The binder covers a mostly helical face of an acyl carrier protein from Flavobacteriaceae, where methionine and leucine side chains lie beside polar and charged ones. It is a nanobody, and each mutant is built on the running best and compared with it. Every structure, and every gain, loss or tie, is computed rather than measured.

Target: MPEKNIQEIIQASFTKILGHDDFELKNETTAKDIDGWDSITHMMIINDIEEKLGIKFKLMDLMGLKNIEDLNHIISSKLG

Starting nanobody: EVQLVESGGGLVQAGGSLRLSCVASGIGYRLDYMAWYRQPPGNERDWVATIVFTRTEYADSVKGRFTVSRDNAKNTLYLQMNSLEPEDTATYYCWDFLFDIWGQGTLVTVSS

Numbering runs sequentially along each chain, without an antibody scheme. All replacements are in the binder.

## Mutant 1

We begin in CDR2 with p.Val52Tyr/p.Glu57Tyr. Val52 rests against the target's Leu59 and Leu62, and Glu57 against Leu59. The variant is predicted to keep roughly the affinity of the running best, and is not adopted.

Both tyrosines retain those contacts, and Tyr52 also reaches target Met43. However, binder Tyr33 loses its hold on Met43, so gains and losses may cancel.

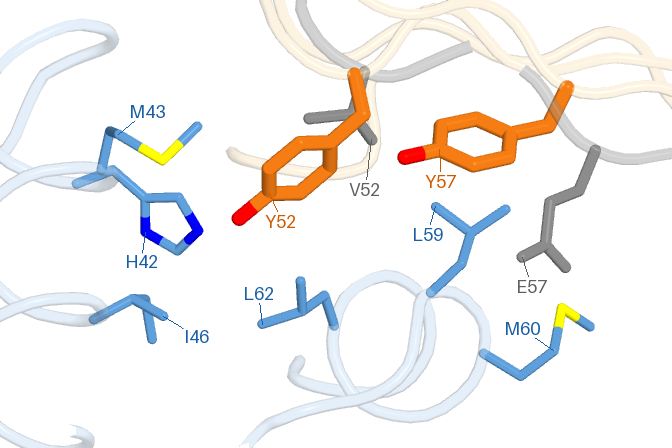
The p.Val52Tyr/p.Glu57Tyr sites near target Met43, Leu59 and Leu62, with old side chains gray, new ones orange and target residues blue. The close-ups each come from a single predicted structure, whose polar contacts are dashed; the description keeps to bonds found in a majority of the models.

## Mutant 2

Next comes p.Tyr33Arg/p.Asp100Ser. In CDR1, Tyr33 lies against the target's Ser39, His42 and Met43, hydrogen-bonding to the backbone of Ser39 and Met43. Asp100, in CDR3, has no stable contact. Predicted affinity sinks far below the running best.

No reliable bound arrangement emerges. Arginine's charge may be poorly tolerated in this partly nonpolar site, though either replacement could be responsible.

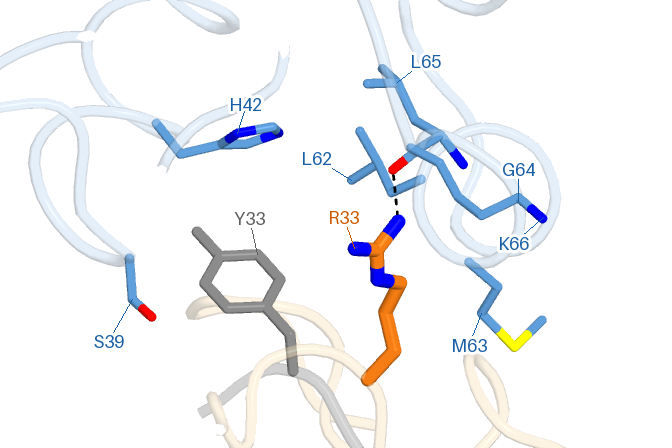
The p.Tyr33Arg site with target Ser39, His42, Leu62 and Met63.

## Mutant 3

In p.Ala35Asp/p.Asp100Asn, the outgoing CDR1 alanine only grazes target Met63, and Asp100 has no regular partner. On this prediction, the pair would make binding much weaker.

The binder's placement becomes uncertain. Lost contacts hardly explain this, but a carboxylate beside a methionine may be costly to bury.

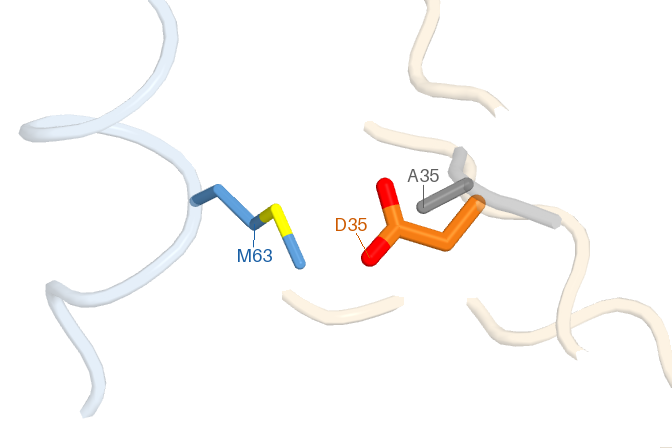
The p.Ala35Asp site beside target Met63.

## Mutant 4

Consider p.Arg30Gln/p.Tyr33Ile/p.Leu98Ile/p.Phe99Ile. Arg30 brushes target Ser39, and Tyr33 spans Ser39, His42 and Met43. In CDR3, Leu98 meets the target's Ala31, Ser39 and His42, while Phe99 covers Ala31 and Lys32, with a backbone hydrogen bond to the latter. The variant is expected to lose much of its affinity.

The complex cannot be modelled with confidence. Isoleucine is hydrophobic but branches close to the backbone, so shape may be the problem at one or more positions.

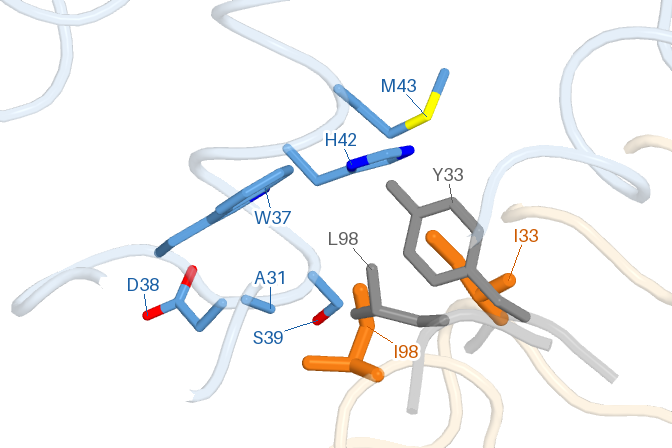
The p.Tyr33Ile/p.Leu98Ile sites with target Ala31, Ser39, His42 and Met43.

## Mutant 5

Now take p.Asp32Gly/p.Phe53Asp/p.Trp95Tyr/p.Leu98His. Binder Asp32 hydrogen-bonds to target Ser39, Phe53 leans on Met43, Trp95 on Lys66, and Leu98 on Ala31, Ser39 and His42. Computed affinity falls far below the running best.

There is no dependable model of binding. Removing a hydrogen-bonding side chain while making nonpolar contacts more polar plausibly weakens several parts of the interface together.

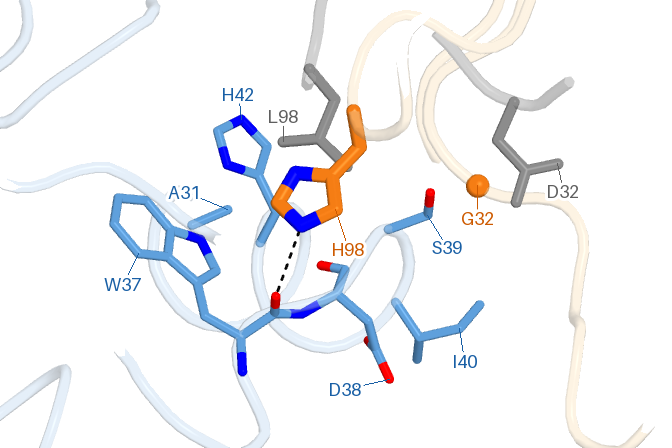
The p.Asp32Gly/p.Leu98His sites with target Ala31, Asp38, Ser39 and His42.

## Mutant 6

The replacements p.Tyr33Leu/p.Phe97Val exchange aromatic rings for aliphatic groups. Tyr33 bonds to the target backbone at Ser39 and Met43, and Phe97, in CDR3, sits against the target's Leu62 and Met63. The pair is predicted to make binding much stronger, and this becomes the running best.

Leu33 touches Ser39 and Met43 without the hydrogen bonds, and Val97 keeps only Met63. Binder Leu98 gains target Asp38, while binder Arg55 slips from Leu59. A smaller side chain may let the loops settle better, although the contacts alone do not explain the gain.

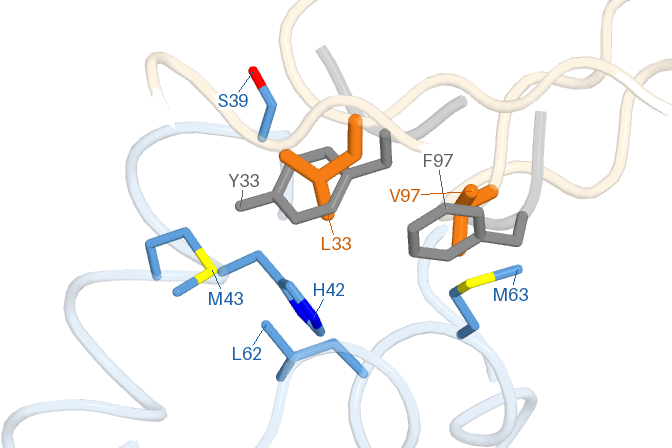
The p.Tyr33Leu/p.Phe97Val sites with target Ser39, His42, Met43, Leu62 and Met63.

## Mutant 7

With Leu33 and Val97 in place, we test p.Glu57Ile/p.Leu98Phe. Glu57 touches target Leu59, and Leu98 nestles among Ala31, Asp38 and His42. The variant is predicted to lose affinity heavily.

No convincing complex results. A rigid ring may not fit leucine's niche, though the change at 57 could also contribute.

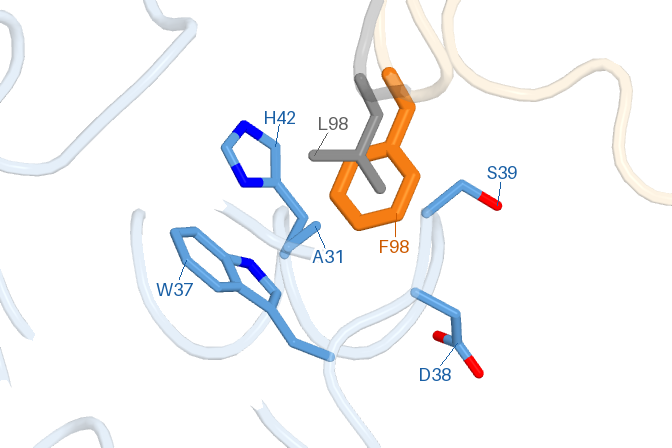
The p.Leu98Phe site among target Ala31, Asp38 and His42.

## Mutant 8

In p.Thr56Asp/p.Phe99Leu, the original CDR2 threonine skims target Leu59, while Phe99 lies on Ala31 and makes a backbone hydrogen bond to Lys32. Modelled affinity drops below the running best.

Asp56 finds no lasting contact, and Leu99 only brushes the target's Ala31 and Lys32. A broad ring probably covers this edge better than leucine does.

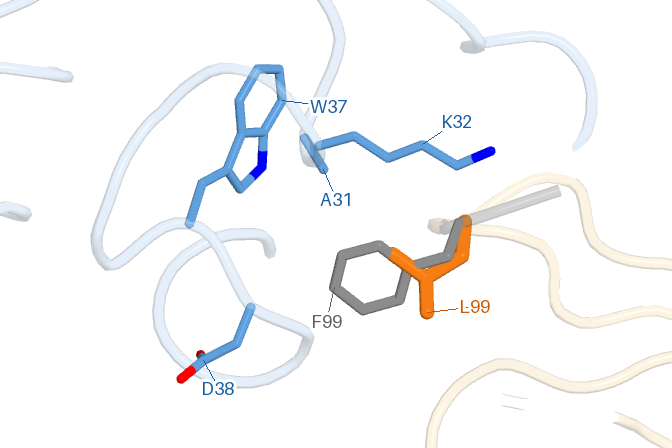
The p.Phe99Leu site beside target Ala31 and Lys32.

## Mutant 9

Next is p.Gly28Asp/p.Met34Val/p.Arg55Glu/p.Val97Phe. Gly28 and Met34, both in CDR1, have no consistent target contact. Arg55 grazes target Leu59, and Val97 touches Met63. On this prediction, the set would make binding stronger, and it becomes the running best.

Asp28 and Val34 also lack steady contacts, and Glu55 remains marginal. The restored Phe97 reaches both Leu62 and Met63 of the target, which is the most visible explanation, though it is not isolated. This suggests that Leu33, rather than Val97, drove the gain in mutant 6.

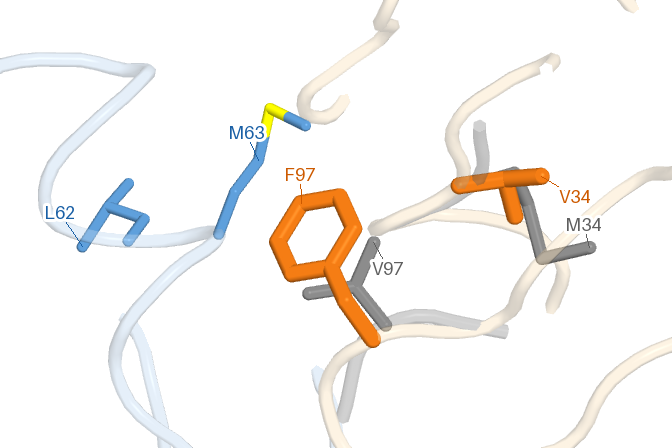
The p.Met34Val/p.Val97Phe sites, shown with target Leu62 and Met63.

## Mutant 10

We turn to p.Glu55Phe/p.Trp95Val/p.Phe97Trp/p.Asp100Trp. Glu55 and Asp100 lightly touch the target's Leu59 and Lys66, respectively. Trp95 lies across Met63 and Lys66, and Phe97 across Leu62 and Met63. The variant is expected to lose a great deal of affinity.

Phe55 stays marginal, Trp97 keeps the old contacts, and Trp100 takes up Met63 and Lys66 as Val95 lets go. Elsewhere, the binder's Leu33 and Val52 lose target Met43, and Leu98 loses Ser39. Redistributing bulk in CDR3 may tilt the binder off that helix.

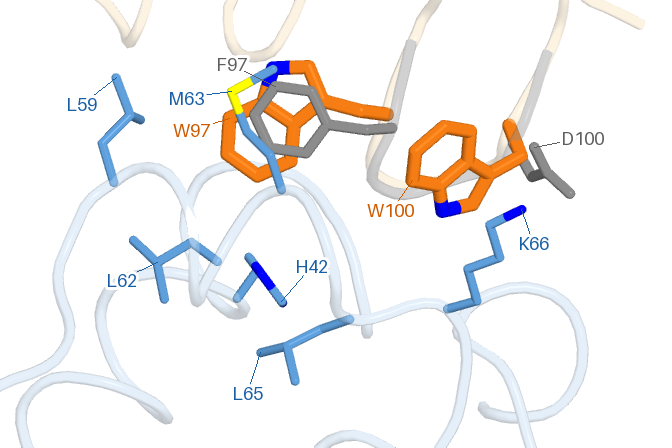
The p.Phe97Trp/p.Asp100Trp sites with target Leu62, Met63 and Lys66.

## Mutant 11

Before p.Leu33Pro/p.Thr50Asn, Leu33 contacts the target's Ser39, His42 and Met43, and Thr50, in CDR2, contacts Leu59 and Met63. The variant's predicted affinity lies far below the running best.

The binder has no well-defined position. Proline may distort the backbone, and asparagine offers a polar amide to nonpolar neighbours. Either could be enough.

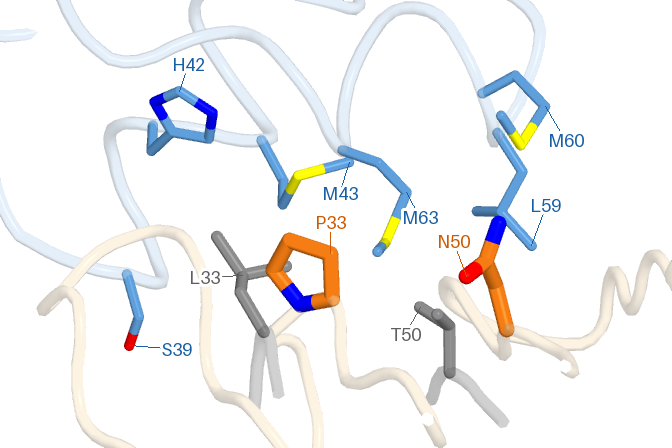
The p.Leu33Pro/p.Thr50Asn sites with target Ser39, His42, Met43, Leu59 and Met63.

## Mutant 12

With p.Leu33Asn/p.Glu55Arg, we replace the leucine against target Ser39, His42 and Met43, and the glutamate at the fringe of Leu59. The pair would make predicted binding much weaker.

Arg55 meets Leu59 and hydrogen-bonds to the backbone of target Phe57. Asn33, however, only skims Ser39 and His42, and the binder's Tyr37 and Trp95 lose Met63. Since earlier running bests carried Arg55, the likelier cause is asparagine, which resembles leucine in shape but is polar.

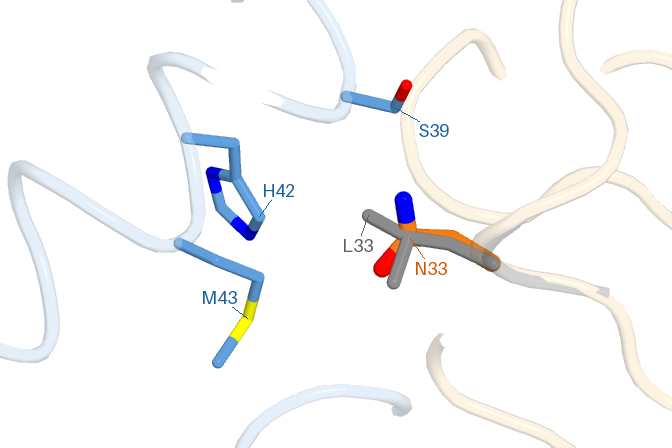
The p.Leu33Asn site with target Ser39, His42 and Met43.

## Mutant 13

Consider p.Arg30Asn/p.Leu33Tyr/p.Thr54Asp/p.Phe99Arg. Arg30 rests on target Ile40, Leu33 on Ser39, His42 and Met43, and Phe99 on Ala31 and Lys32. Thr54 has no steady partner. The variant is computed to suffer a large loss of affinity.

Tyr33 keeps leucine's contacts and bonds to the Ser39 backbone, but Asn30, Asp54 and Arg99 hold nothing consistently. Binder Val52 loses target Met43, and Leu98 loses Asp38. The lost edge contacts probably matter, and Arg99 may be repelled by target Lys32.

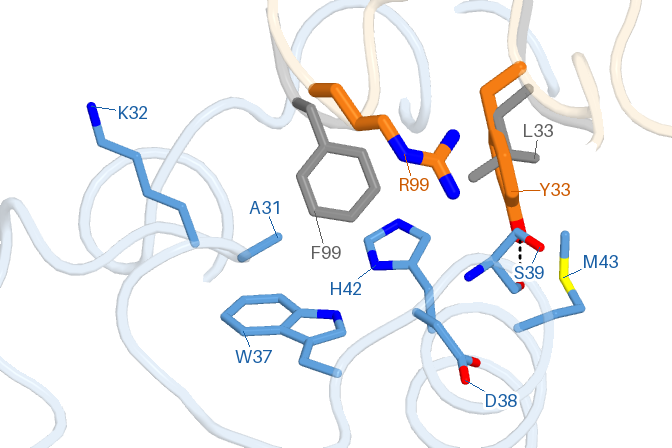
The p.Leu33Tyr/p.Phe99Arg sites with target Ala31, Lys32, Ser39, His42 and Met43.

## Mutant 14

In p.Asp32Leu/p.Leu33Ile/p.Leu98Phe/p.Asp100Asn, three outgoing residues converge on target Ser39. Asp32 hydrogen-bonds to it, Leu33 also touches His42 and Met43, and Leu98 also touches Ala31, Asp38 and His42. Asp100 brushes target Lys66. Expected affinity sinks far below the running best.

No trustworthy arrangement is found. The surroundings of Ser39 may demand a close fit, but this mutant cannot separate the causes.

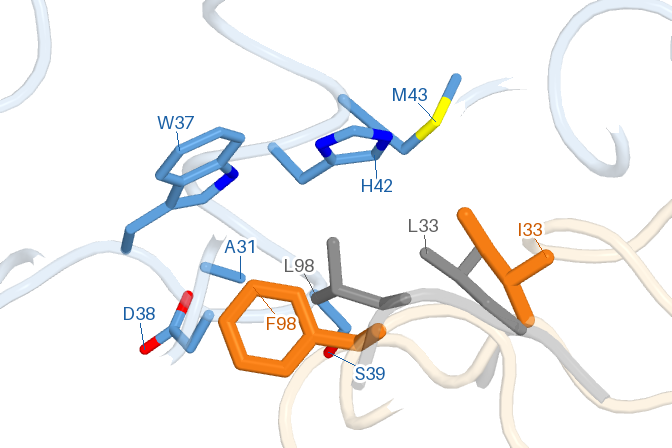
The p.Leu33Ile/p.Leu98Phe sites, laid onto the earlier design's pose, with target Ala31, Asp38, Ser39, His42 and Met43.

## Mutant 15

The pair p.Asp28Gly/p.Leu33Tyr restores two starting residues. Asp28 has no stable contact, while Leu33 lies against the target's Ser39, His42 and Met43. On this prediction, the pair would make binding weaker.

Gly28 also stays clear, and Tyr33 recovers its hydrogen bonds to the backbone of Ser39 and Met43. Yet binder Val52 loses target Met43, Phe53 loses Ser39, and Trp95 loses Met63. The larger ring may hold its neighbours off the surface, a reminder that added hydrogen bonds can come at a cost.

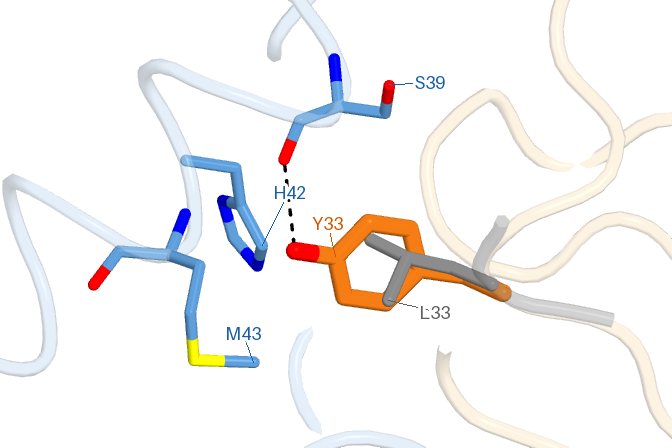
The p.Leu33Tyr site with target Ser39, His42 and Met43.

## Mutant 16

In p.Trp95Phe/p.Leu98Gly, two CDR3 residues shrink. Trp95 covers the target's Met63 and Lys66, and Leu98 sits among Ala31, Asp38, Ser39 and His42. The variant is predicted to lose much of its affinity.

The bound orientation is unresolved. Glycine probably leaves a cavity and loosens the loop, and the smaller ring at 95 may add to the loss.

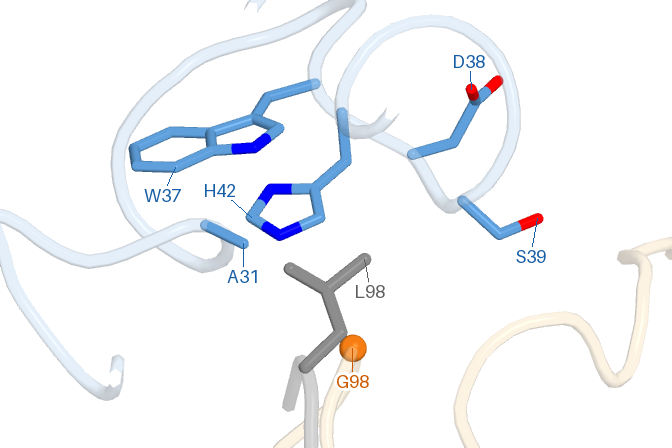
The p.Leu98Gly site, laid onto the earlier design's pose, with target Ala31, Asp38, Ser39 and His42.

## What the predictions favor

The overall best is mutant 9, which differs from the start by p.Gly28Asp/p.Tyr33Leu/p.Met34Val/p.Arg55Glu. Its interface is modelled with confidence, and it is predicted to bind much more strongly than the starting nanobody.

Final nanobody: EVQLVESGGGLVQAGGSLRLSCVASGIDYRLDLVAWYRQPPGNERDWVATIVFTETEYADSVKGRFTVSRDNAKNTLYLQMNSLEPEDTATYYCWDFLFDIWGQGTLVTVSS

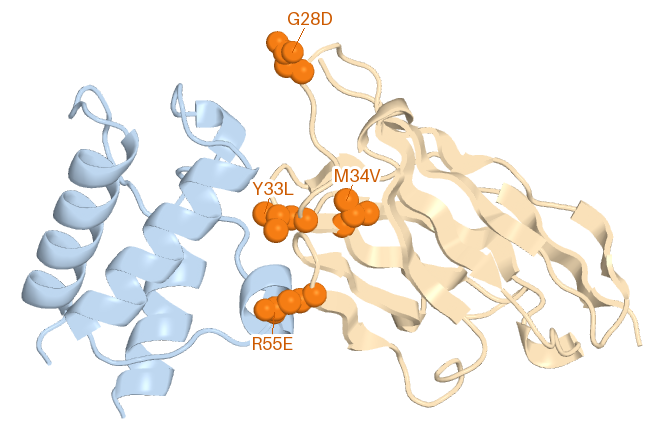
The whole final complex, with the target pale blue, the binder pale orange and side chains that differ from the start as orange spheres.

Around the target's Ser39, His42 and Met43, the predictions favor leucine at binder positions 33 and 98, with Asp32 supplying a hydrogen bond to Ser39. Tyrosine at 33 keeps contact but appears less suitable, and every mutant that replaces Leu98 loses a well-defined complex.

Over the target's Leu59, Met60, Leu62 and Met63, they favor a largely nonpolar cover from the binder's Tyr37, Trp47, Thr50, Val52, Trp95 and Phe97, with room for tyrosine at 52 and 57. At the edges, they favor binder Phe99 on target Ala31 and Lys32, Phe53 on Ile40 and Met43, and the long Arg30 side chain on Ile40.

These preferences are inferred, since no replacement is tested alone. The predictions argue against charge, a small polar group, proline or isoleucine at binder position 33, against reshaping Leu98, and against shrinking Trp95 or Phe99. Replacing Asp100 also accompanies large predicted losses, for reasons its contacts do not reveal. Above all, avoid buying a new contact at the expense of the close fit around target Ser39, Met43 and Met63.